# An antibody Fv against a Finegoldia PemK/MazF toxin

An aspartate on a helix marked this site, its acidic side chain meeting a histidine of the antibody's heavy chain. The target was a PemK/MazF family toxin from a type II toxin-antitoxin system of Finegoldia, and the site comprised a helical face with a neighboring strand and loop. Every structure and binding effect described here was computed, and none was measured in a laboratory.

Target sequence: MNNSSKEWSIYKVRFPYYNSKTNRIDYKSRPFLIIKEADNKFPKDYNALPVSKITDRSRRHVKYDVEINNNDYPNLNLTQPISFIRIHKMQTVNEKDLYAAIVTDIDAEYPDLVANIKLLIEEYYTNFK

Starting design: VH: QVQLQESGPGLVKPSETLSLTCTVSGFSVSTNAIHWVRQAPGKGLEWLGVIFLGGRTYYNTPFTSRLTISVDTSKNQFSLKLSSVTAADTAVYYCARGPQGNKAHWGQGTLVTVSS VL: EIVLTQSPDFQSVTPKEKVTITCRASQSIDSHLHWYQQKPDQSPKLLIKHASILASGIPSRFSGSGSGTDFTLTINSLEAEDAATYYCQQYDAFPITFGQGTKLEIK

Backbone model:
């Protein structure tokens, strides 16, 4: 049993949808930054943040959408010129739906980016009232 | 080639404000976090704070009331201001870009002496 | 605040010998630890990032190991130019903290 940590890696996560054109369940993918294991049950659940382009800039959160310019972070292997790590949109993804690593161990490659993300996560999620 | 250079007055009087600049080249100030670290003579390294992409700052706890770190993107400069200084603030002050890829970059440091 | 305790504080060593410096964290920091070398009157220089990854331009006689709370910097076959003070630094949580330093002198 090899349960290597996927924390601080970006994975493509597949999501099912009904394709009315083919009358079948098909899949879309979206990149997610894996933050932590949510449980110790196999296959594991992870808490993760979506990595998204946001076409309407007026709808970006000024504080909790962390802008990633691909020129500044080339080793994240993201395909969009500008992407956003959406701190306020954490969700659970299951290991079975992680089908391709985009980049692993960004805490080793970009320590300061990871440090900023950690601060923002702490700020957002400890101020619940 | 990435370079950082600290500058400022070498002598500051007690109770006044210490002001330093860090001039950078070889990378954009808008895309990198910059740390400030100091080292009192004969002592270890003490982290002061960081300024992140977008201007967000975090200061070490003892300095939260006295320290301001800022950036001027038009000049490729970072600034540090430390108010109400005492002799305990005498140190070599460094600005640094932390590890990214397989490299980290530190300025050469500038000594600031707090004395009457 | 995460306290890093280095051992030893000081060591006088003979060239060609193996040197081991340890850094213990007051809580788990995963592999979020860097090692720096500082020679007199110079800025710190990155040796090892992320506990075990050798920085660019650093000789292969340097290596790092450990995770969690216990970390080790190893210098295999010490050279005279390795006389310096060595610091560990954690980046797991703010505030960023350094170990107190380990001074190596060469006989």
């Amino acid at each position: 049993m090899n349960n290597s940590s996927k924390e601080w890696s970006i994975y493509k996560v597949r999501f099912p949808y009904y394709n009315s054109k083919t009358n079948r369940i098909d899949y879309k993918s979206r990149p997610f930054l894996i933050i932590k294991e949510a449980d110790n049950k196999f296959p594991k659940d992870y808490n993760a943040l979506p990595v998204s382009k946001i076409t309407d800039r007026s709808r970006r959160h000024v504080k909790y959408d962390v802008e990633i310019n691909n020129n500044d972070y080339p080793n994240l292997n993201l395909t969009q010129p500008i992407s956003f790590i959406r701190i306020h949109k954490m969700q659970t993804v299951n290991e079975k739906d992680l089908y391709a690593a985009i980049v692993t161990d960004i805490d080793a490659e970009y320590p300061d980016l990871v440090a900023n993300i950690k601060l923002l996560i702490e700020e957002y999620y400890t101020n619940f009232k | 080639q990435v370079q950082l250079q600290e500058s400022g007055p070498g002598l500051v009087k007690p109770s006044e404000t210490l002001s330093l600049t860090c001039t950078v080249s070889g990378f954009s100030v808008s895309t990198n976090a910059i740390h400030w670290v100091r080292q009192a003579p004969g002592k270890g390294l003490e982290w002061l704070g960081v300024i992140f992409l977008g201007g967000r700052t975090y200061y070490n706890t003892p300095f939260t009331s006295r320290l301001t770190i800022s950036v001027d993107t038009s000049k490729n400069q970072f600034s540090l201001k430390l108010s109400s200084v005492t002799a305990a603030d005498t140190a070599v002050y460094y600005c640094a870009r932390g590890p990214q890829g397989n490299k980290a970059h530190w300025g050469q440091g500038t000594l600031v002496t707090v004395s009457s | 605040e995460i306290v890093l305790t280095q051992s030893p504080d000081f060591q006088s060593v003979t060239p060609k010998e193996k040197v081991t410096i340890t850094c213990r964290a007051s809580q788990s920091i995963d592999s979020h630890l860097h090692w720096y070398q500082q020679k007199p009157d110079q800025s710190p220089k990155l040796l090892i990032k992320h506990a075990s990854i050798l920085a660019s331009g650093i000789p292969s006689r340097f290596s790092g190991s450990g995770s969690g709370t216990d970390f080790t910097l190893t210098i295999n076959s010490l050279e005279a130019e390795d006389a310096a003070t060595y610091y560990c630094q954690q980046y797991d949580a703010f505030p960023i903290t350094f170990g107190q330093g380990t001074k190596l002198e060469i006989k």

Numbering runs sequentially along each chain and follows no antibody scheme. Binder residues are labeled heavy or light, and all others belong to the target. A script chose the swaps, and each trial was built on and compared with the reference, meaning the best design up to that point.

## Loops facing the helical surface

Trial 1 made heavy F52N, and predicted binding was greatly diminished. In the reference, the ring of heavy Phe52 in CDR-H2 lay against Ala115, Asn116 and Leu119. The variant could not be placed reliably on the target, so its contacts were unknown. A small, polar asparagine was probably a poor substitute for a broad ring over this largely nonpolar patch.

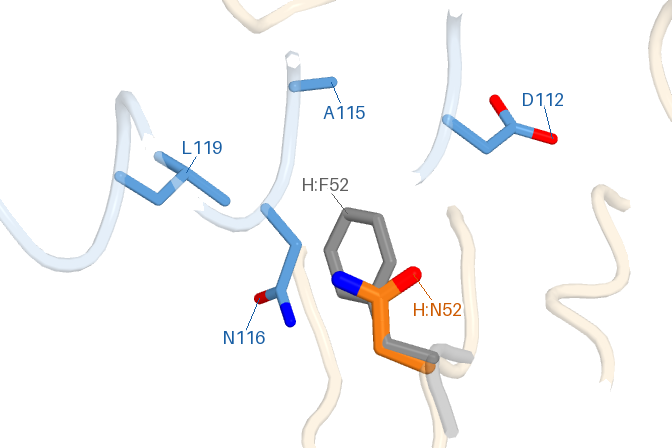
Heavy F52N overlaid on the earlier design's pose, with the old side chain gray, the new one orange, and target Asp112, Ala115, Asn116 and Leu119 blue. In every panel, a dashed line is a polar contact in that particular model; the text counts only contacts that most of the models share.

Trial 2 applied heavy G98K and light I53W together and yielded a much looser predicted binder. Heavy Gly98 in CDR-H3 had only grazed Asp112, as light Ile53 in CDR-L2 had grazed Ala108. The variant had no dependable bound arrangement. Both swaps added bulk close to the target, so crowding was plausible, but neither could be blamed individually.

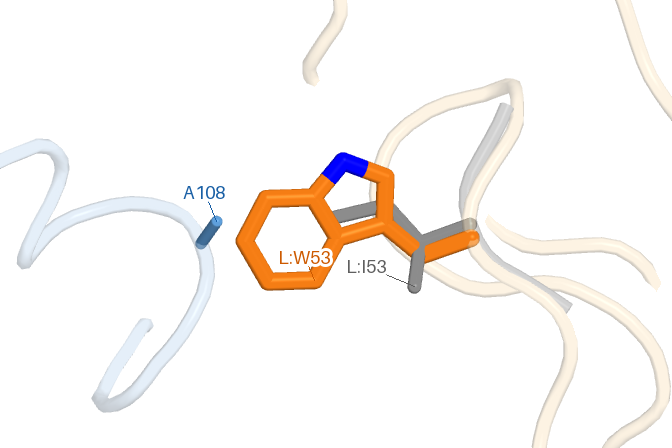
Light I53W beside target Ala108.

In trial 3, heavy Q100M led to a large loss of predicted affinity. Heavy Gln100 in CDR-H3 had rested against Tyr110, whereas the methionine variant gave no trustworthy model of the complex. Methionine has a similar reach but lacks the amide, which suggested that this position needed a group able to form hydrogen bonds. The starting design remained the reference.

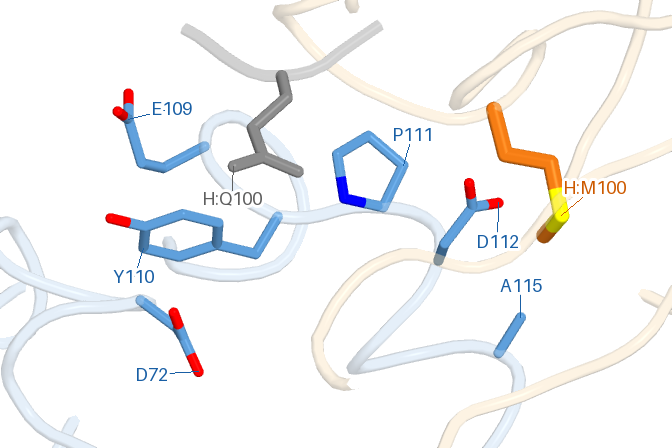
Heavy Q100M overlaid on the earlier design's pose, near target Asp72, Glu109, Tyr110, Pro111 and Asp112.

## The strand and adjoining loop

For trial 4, heavy L53Q, the computed effect on binding was favorable. Heavy Leu53 in CDR-H2 had made only marginal contact with Glu67 and Tyr73. Glutamine packed against Val66 and hydrogen-bonded to the backbone of Glu67. An amide can pair with an exposed strand backbone as leucine cannot, which likely explained the gain.

Contacts also shifted elsewhere. The backbone of heavy Ser28 bonded to Asp72, and heavy Thr31 settled against Glu67 and Asn69. Meanwhile light His50 and light Tyr91 lost contacts with Asp107, and light Asp92 lost its backbone hydrogen bond to Lys118. Heavy L53Q was carried forward in the new reference.

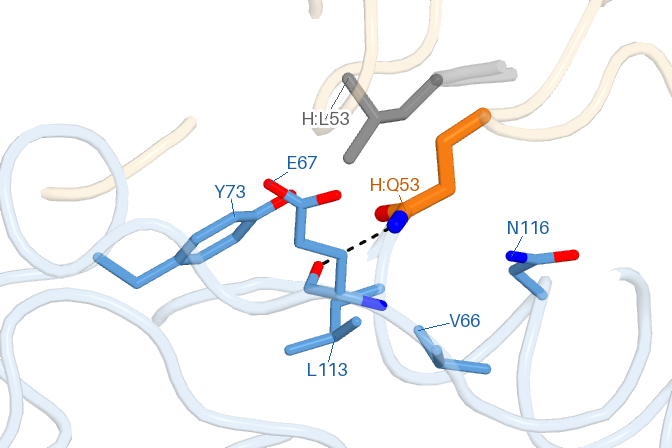
Heavy L53Q with target Val66, Glu67, Tyr73, Leu113 and Asn116.

In trial 5, heavy T31E appeared neutral for predicted binding. Heavy Thr31 in CDR-H1 had touched Glu67 and Asn69 and hydrogen-bonded to Asp72. Glutamate kept the backbone bond to Tyr73 and lay against Asn69 and Asp72, but brought negative charge close to Glu67 and Asp72. Heavy Ser28 and heavy Asn32 lost their bonds to Asp72, while light His50 and light Tyr91 regained contact with Asp107. These changes may have offset one another, and the swap was not kept.

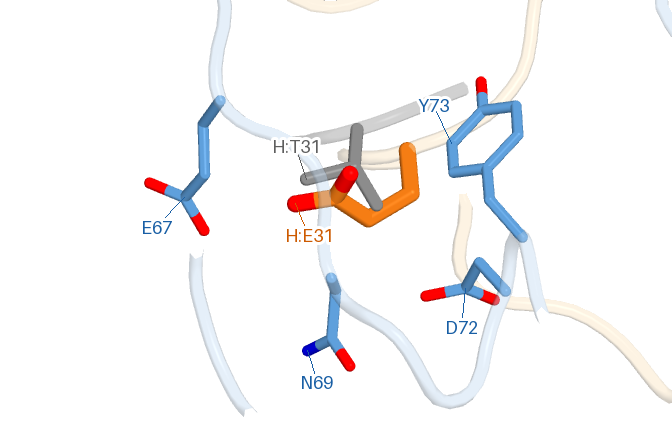
Heavy T31E with target Glu67, Asn69, Asp72 and Tyr73.

Trial 6 put heavy S28G and heavy S30T on the binder, and modeled binding was essentially flat against the reference. Glycine at heavy position 28 retained the hydrogen bond to Asp72, which came from the backbone and needed no side chain. Heavy Ser30 had brushed Glu67, and threonine found no lasting contact. Neither serine side chain seemed to contribute much, and the reference stood.

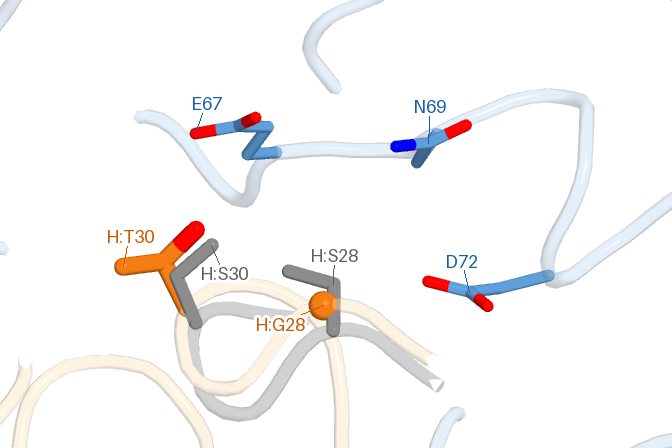
Heavy S28G and S30T near target Glu67, Asn69 and Asp72.

## The light-chain patch and heavy-chain flanks

Trial 7 made light H50L, and predicted binding was diminished. Both histidine and leucine at this CDR-L2 position sat against Ala108, so the contacts did not explain the drop. A polar ring may have suited the surroundings, which included Asp107, better than a purely hydrophobic side chain. The histidine stayed.

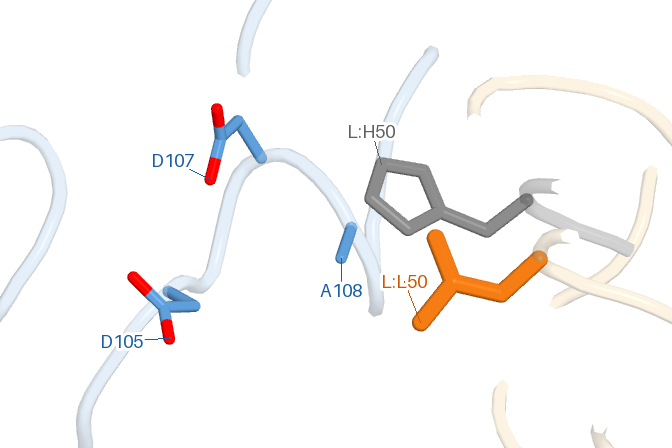
Light H50L with target Asp105, Asp107 and Ala108.

Trial 8 combined heavy S28T with light Y91G and yielded a far looser binder in the predictions. Heavy Thr28 still hydrogen-bonded to Asp72. In CDR-L3, light Tyr91 had packed against Pro111, which glycine scarcely reached, and elsewhere heavy Arg56 lost contact with Leu120. Aromatic rings pack well on proline, so removing the tyrosine was the likelier cause, although this pairing did not isolate it. Both swaps were dropped.

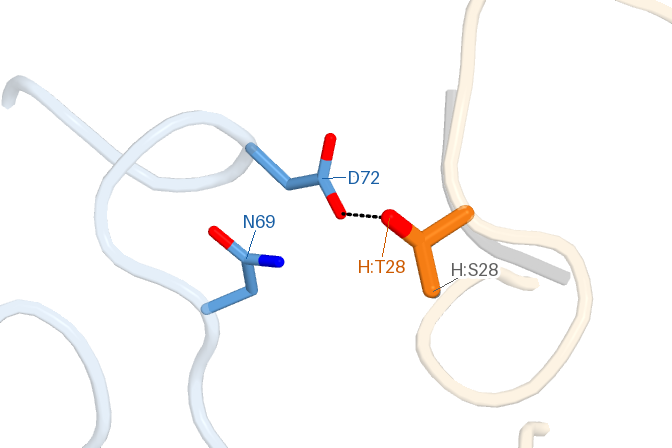
Heavy S28T beside target Asn69 and Asp72.

In trial 9, heavy R56K with heavy Y58F left predicted affinity near parity. In CDR-H2, heavy Lys56 preserved the arginine's salt bridge to Glu123 and its contact with Leu119, though not with Leu120. Heavy Tyr58 had leaned on Leu119, whereas phenylalanine made no consistent contact. Heavy Thr31 also picked up Ile68. Either long, positive side chain seemed able to serve Glu123, and the reference was unchanged.

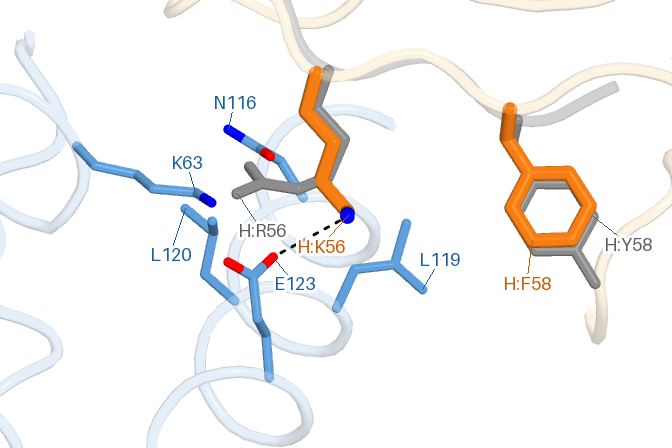
Heavy R56K and Y58F with target Lys63, Asn116, Leu119, Leu120 and Glu123.

For trial 10, light Y91P, the computed effect on binding was unfavorable. Proline gave up the tyrosine's packing on Pro111 and only skimmed Ala115. Light His50 regained Asp107 and light Asp92 formed a salt bridge with Lys118, while heavy Ser28 lost its bond to Asp72. This single swap supported the inference that the aromatic ring mattered, although proline may also have altered the loop. The tyrosine was retained.

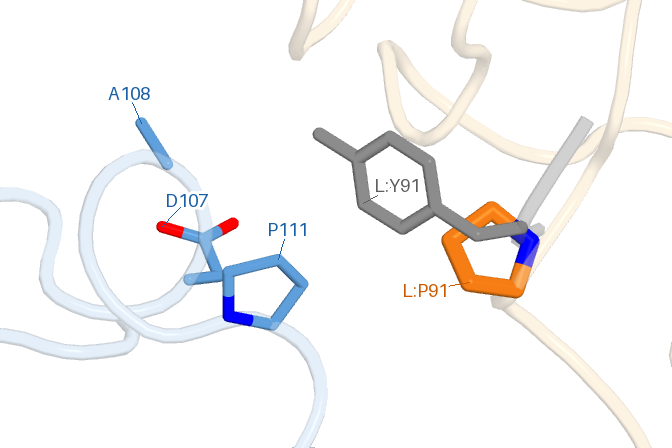
Light Y91P with target Asp107, Ala108 and Pro111.

In trial 11, heavy S28E appeared to make little difference to predicted binding and was not adopted. Glutamate made the same backbone hydrogen bond to Asp72 as serine and glycine had. Its charge was presumably tolerated because the side chain could stay clear of the aspartate.

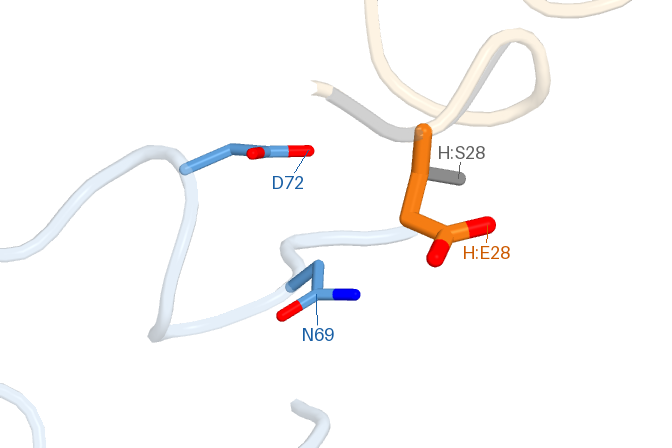
Heavy S28E near target Asn69 and Asp72.

Trial 12 put heavy Y58V on the binder, and modeled binding went up against the reference. The tyrosine had packed against Leu119, which valine touched only lightly, and heavy Arg56 lost its contact with Leu120. These reduced contacts did not account for the gain. Valine favors extended backbones and may have supported the strand leaving CDR-H2, but that was conjecture. The reference now carried heavy L53Q and Y58V.

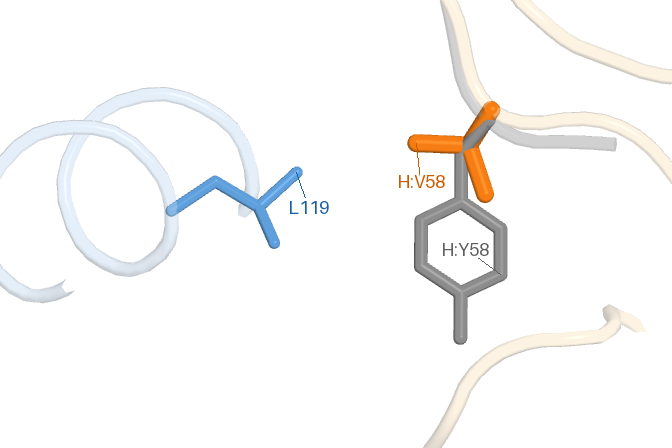
Heavy Y58V beside target Leu119.

## CDR-H3 and the target's tyrosine pair

Trial 13 made heavy G98K and heavy Q100E, and predicted binding was diminished. Heavy Lys98, like the glycine before it, only grazed Asp112. In this reference, heavy Gln100 hydrogen-bonded to the backbone of Asp72 and packed against Tyr73 and Tyr110. Glutamate kept only the Tyr110 contact and placed its charge near Asp112, while light Phe94 lost contact with Leu119.

Charge repulsion and the loss of a hydrogen-bond donor offered a reasonable explanation. However, heavy G98K was never tested alone and could have shared the responsibility. Neither swap was kept.

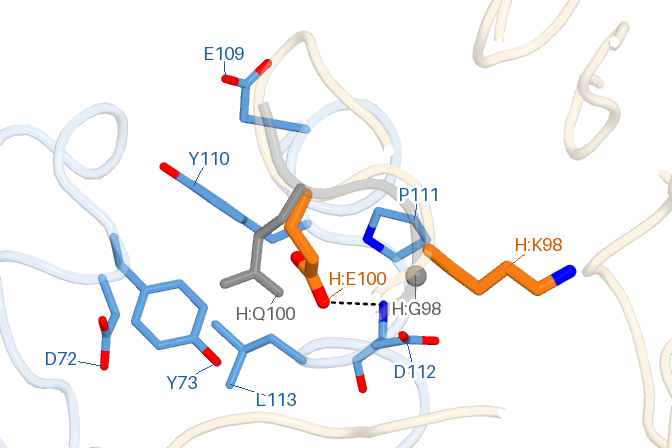
Heavy Q100E and G98K with target Asp72, Tyr73, Tyr110 and Asp112.

Trial 14 applied heavy P99F and heavy Q100H and yielded a binder predicted to be roughly equivalent to the reference. Heavy Phe99 packed against Glu109 and Pro111, both of which proline had hardly touched. Heavy His100 reproduced the glutamine's bond to the Asp72 backbone and its contacts with both tyrosines. Histidine thus seemed a workable substitute, but the pair brought no net benefit despite the extra packing and was set aside.

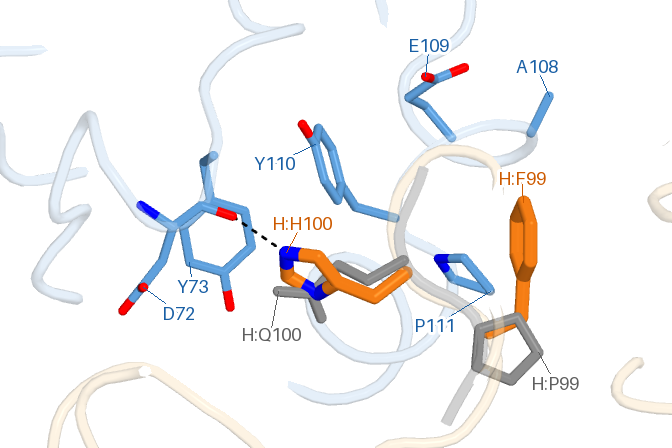
Heavy Q100H and P99F with target Asp72, Tyr73, Glu109, Tyr110 and Pro111.

In trial 15, heavy Q100H with light I96Y gave a gain in predicted affinity. Heavy His100 again kept the contacts with Asp72, Tyr73 and Tyr110. In CDR-L3, light Ile96 had made no stable target contact, and tyrosine just reached Ala115, too small a change to explain the result by itself.

The contrast with trial 14 hinted at a role for light Tyr96, perhaps in supporting the loops where the two chains meet. Neither swap was tested alone, so the credit went to the pair, and both were carried forward.

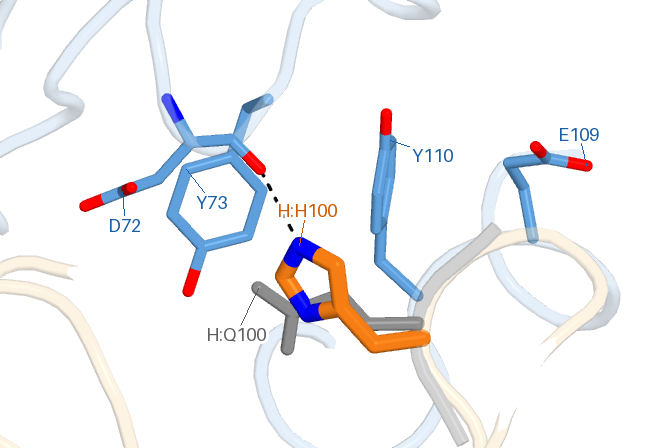
Heavy Q100H with target Asp72, Tyr73, Glu109 and Tyr110.

## The whole interface

The best design overall carried heavy L53Q, Y58V and Q100H together with light I96Y. Its predicted binding was far better than that of the starting design, and its interface was modeled with confidence.

Final design: VH: QVQLQESGPGLVKPSETLSLTCTVSGFSVSTNAIHWVRQAPGKGLEWLGVIFQGGRTVYNTPFTSRLTISVDTSKNQFSLKLSSVTAADTAVYYCARGPHGNKAHWGQGTLVTVSS VL: EIVLTQSPDFQSVTPKEKVTITCRASQSIDSHLHWYQQKPDQSPKLLIKHASILASGIPSRFSGSGSGTDFTLTINSLEAEDAATYYCQQYDAFPYTFGQGTKLEIK

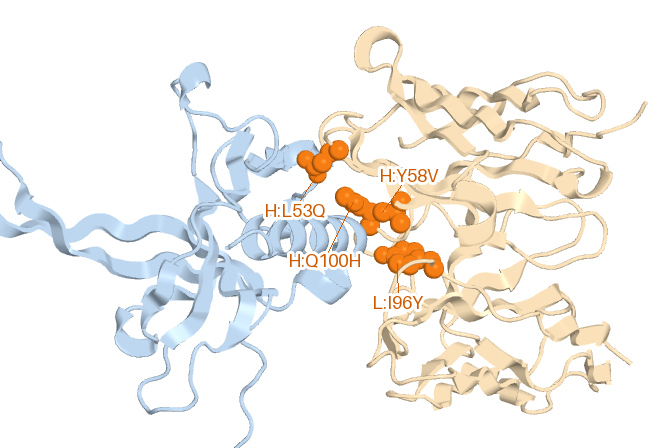
The whole final complex, with the target pale blue, the binder pale orange, and the side chains that differ from the start as orange spheres.

## What the site asked of a binder

The predictions favored aromatic rings over the nonpolar parts of the helical face, with heavy Phe52 on Ala115, Asn116 and Leu119, and light Tyr91 on Pro111. Where the target offered backbone, they favored uncharged hydrogen-bonding side chains: glutamine at heavy 53 for Glu67, and glutamine or histidine at heavy 100 for Asp72. They also preferred histidine to leucine at light 50, valine to tyrosine at heavy 58, and light Tyr96 in combination with heavy His100, although the contacts left those preferences unexplained.

Polar and positive partners met the target's acidic residues in the final model. Heavy His35 bonded to Asp112, light His32 to Asp107, light Lys49 to Glu109, and heavy Thr31 and Asn32 to Asp72, though only heavy Thr31 among these was varied. Glu123 paired with either arginine or lysine at heavy 56. Heavy positions 28, 30, 31 and 99 accepted changes without a predicted gain.

The predictions argued against removing the rings at heavy 52 or light 91, and against methionine at heavy 100. With less certainty, because these swaps came in pairs, they also disfavored negative charge at heavy 100 near Asp112, lysine at heavy 98 and tryptophan at light 53.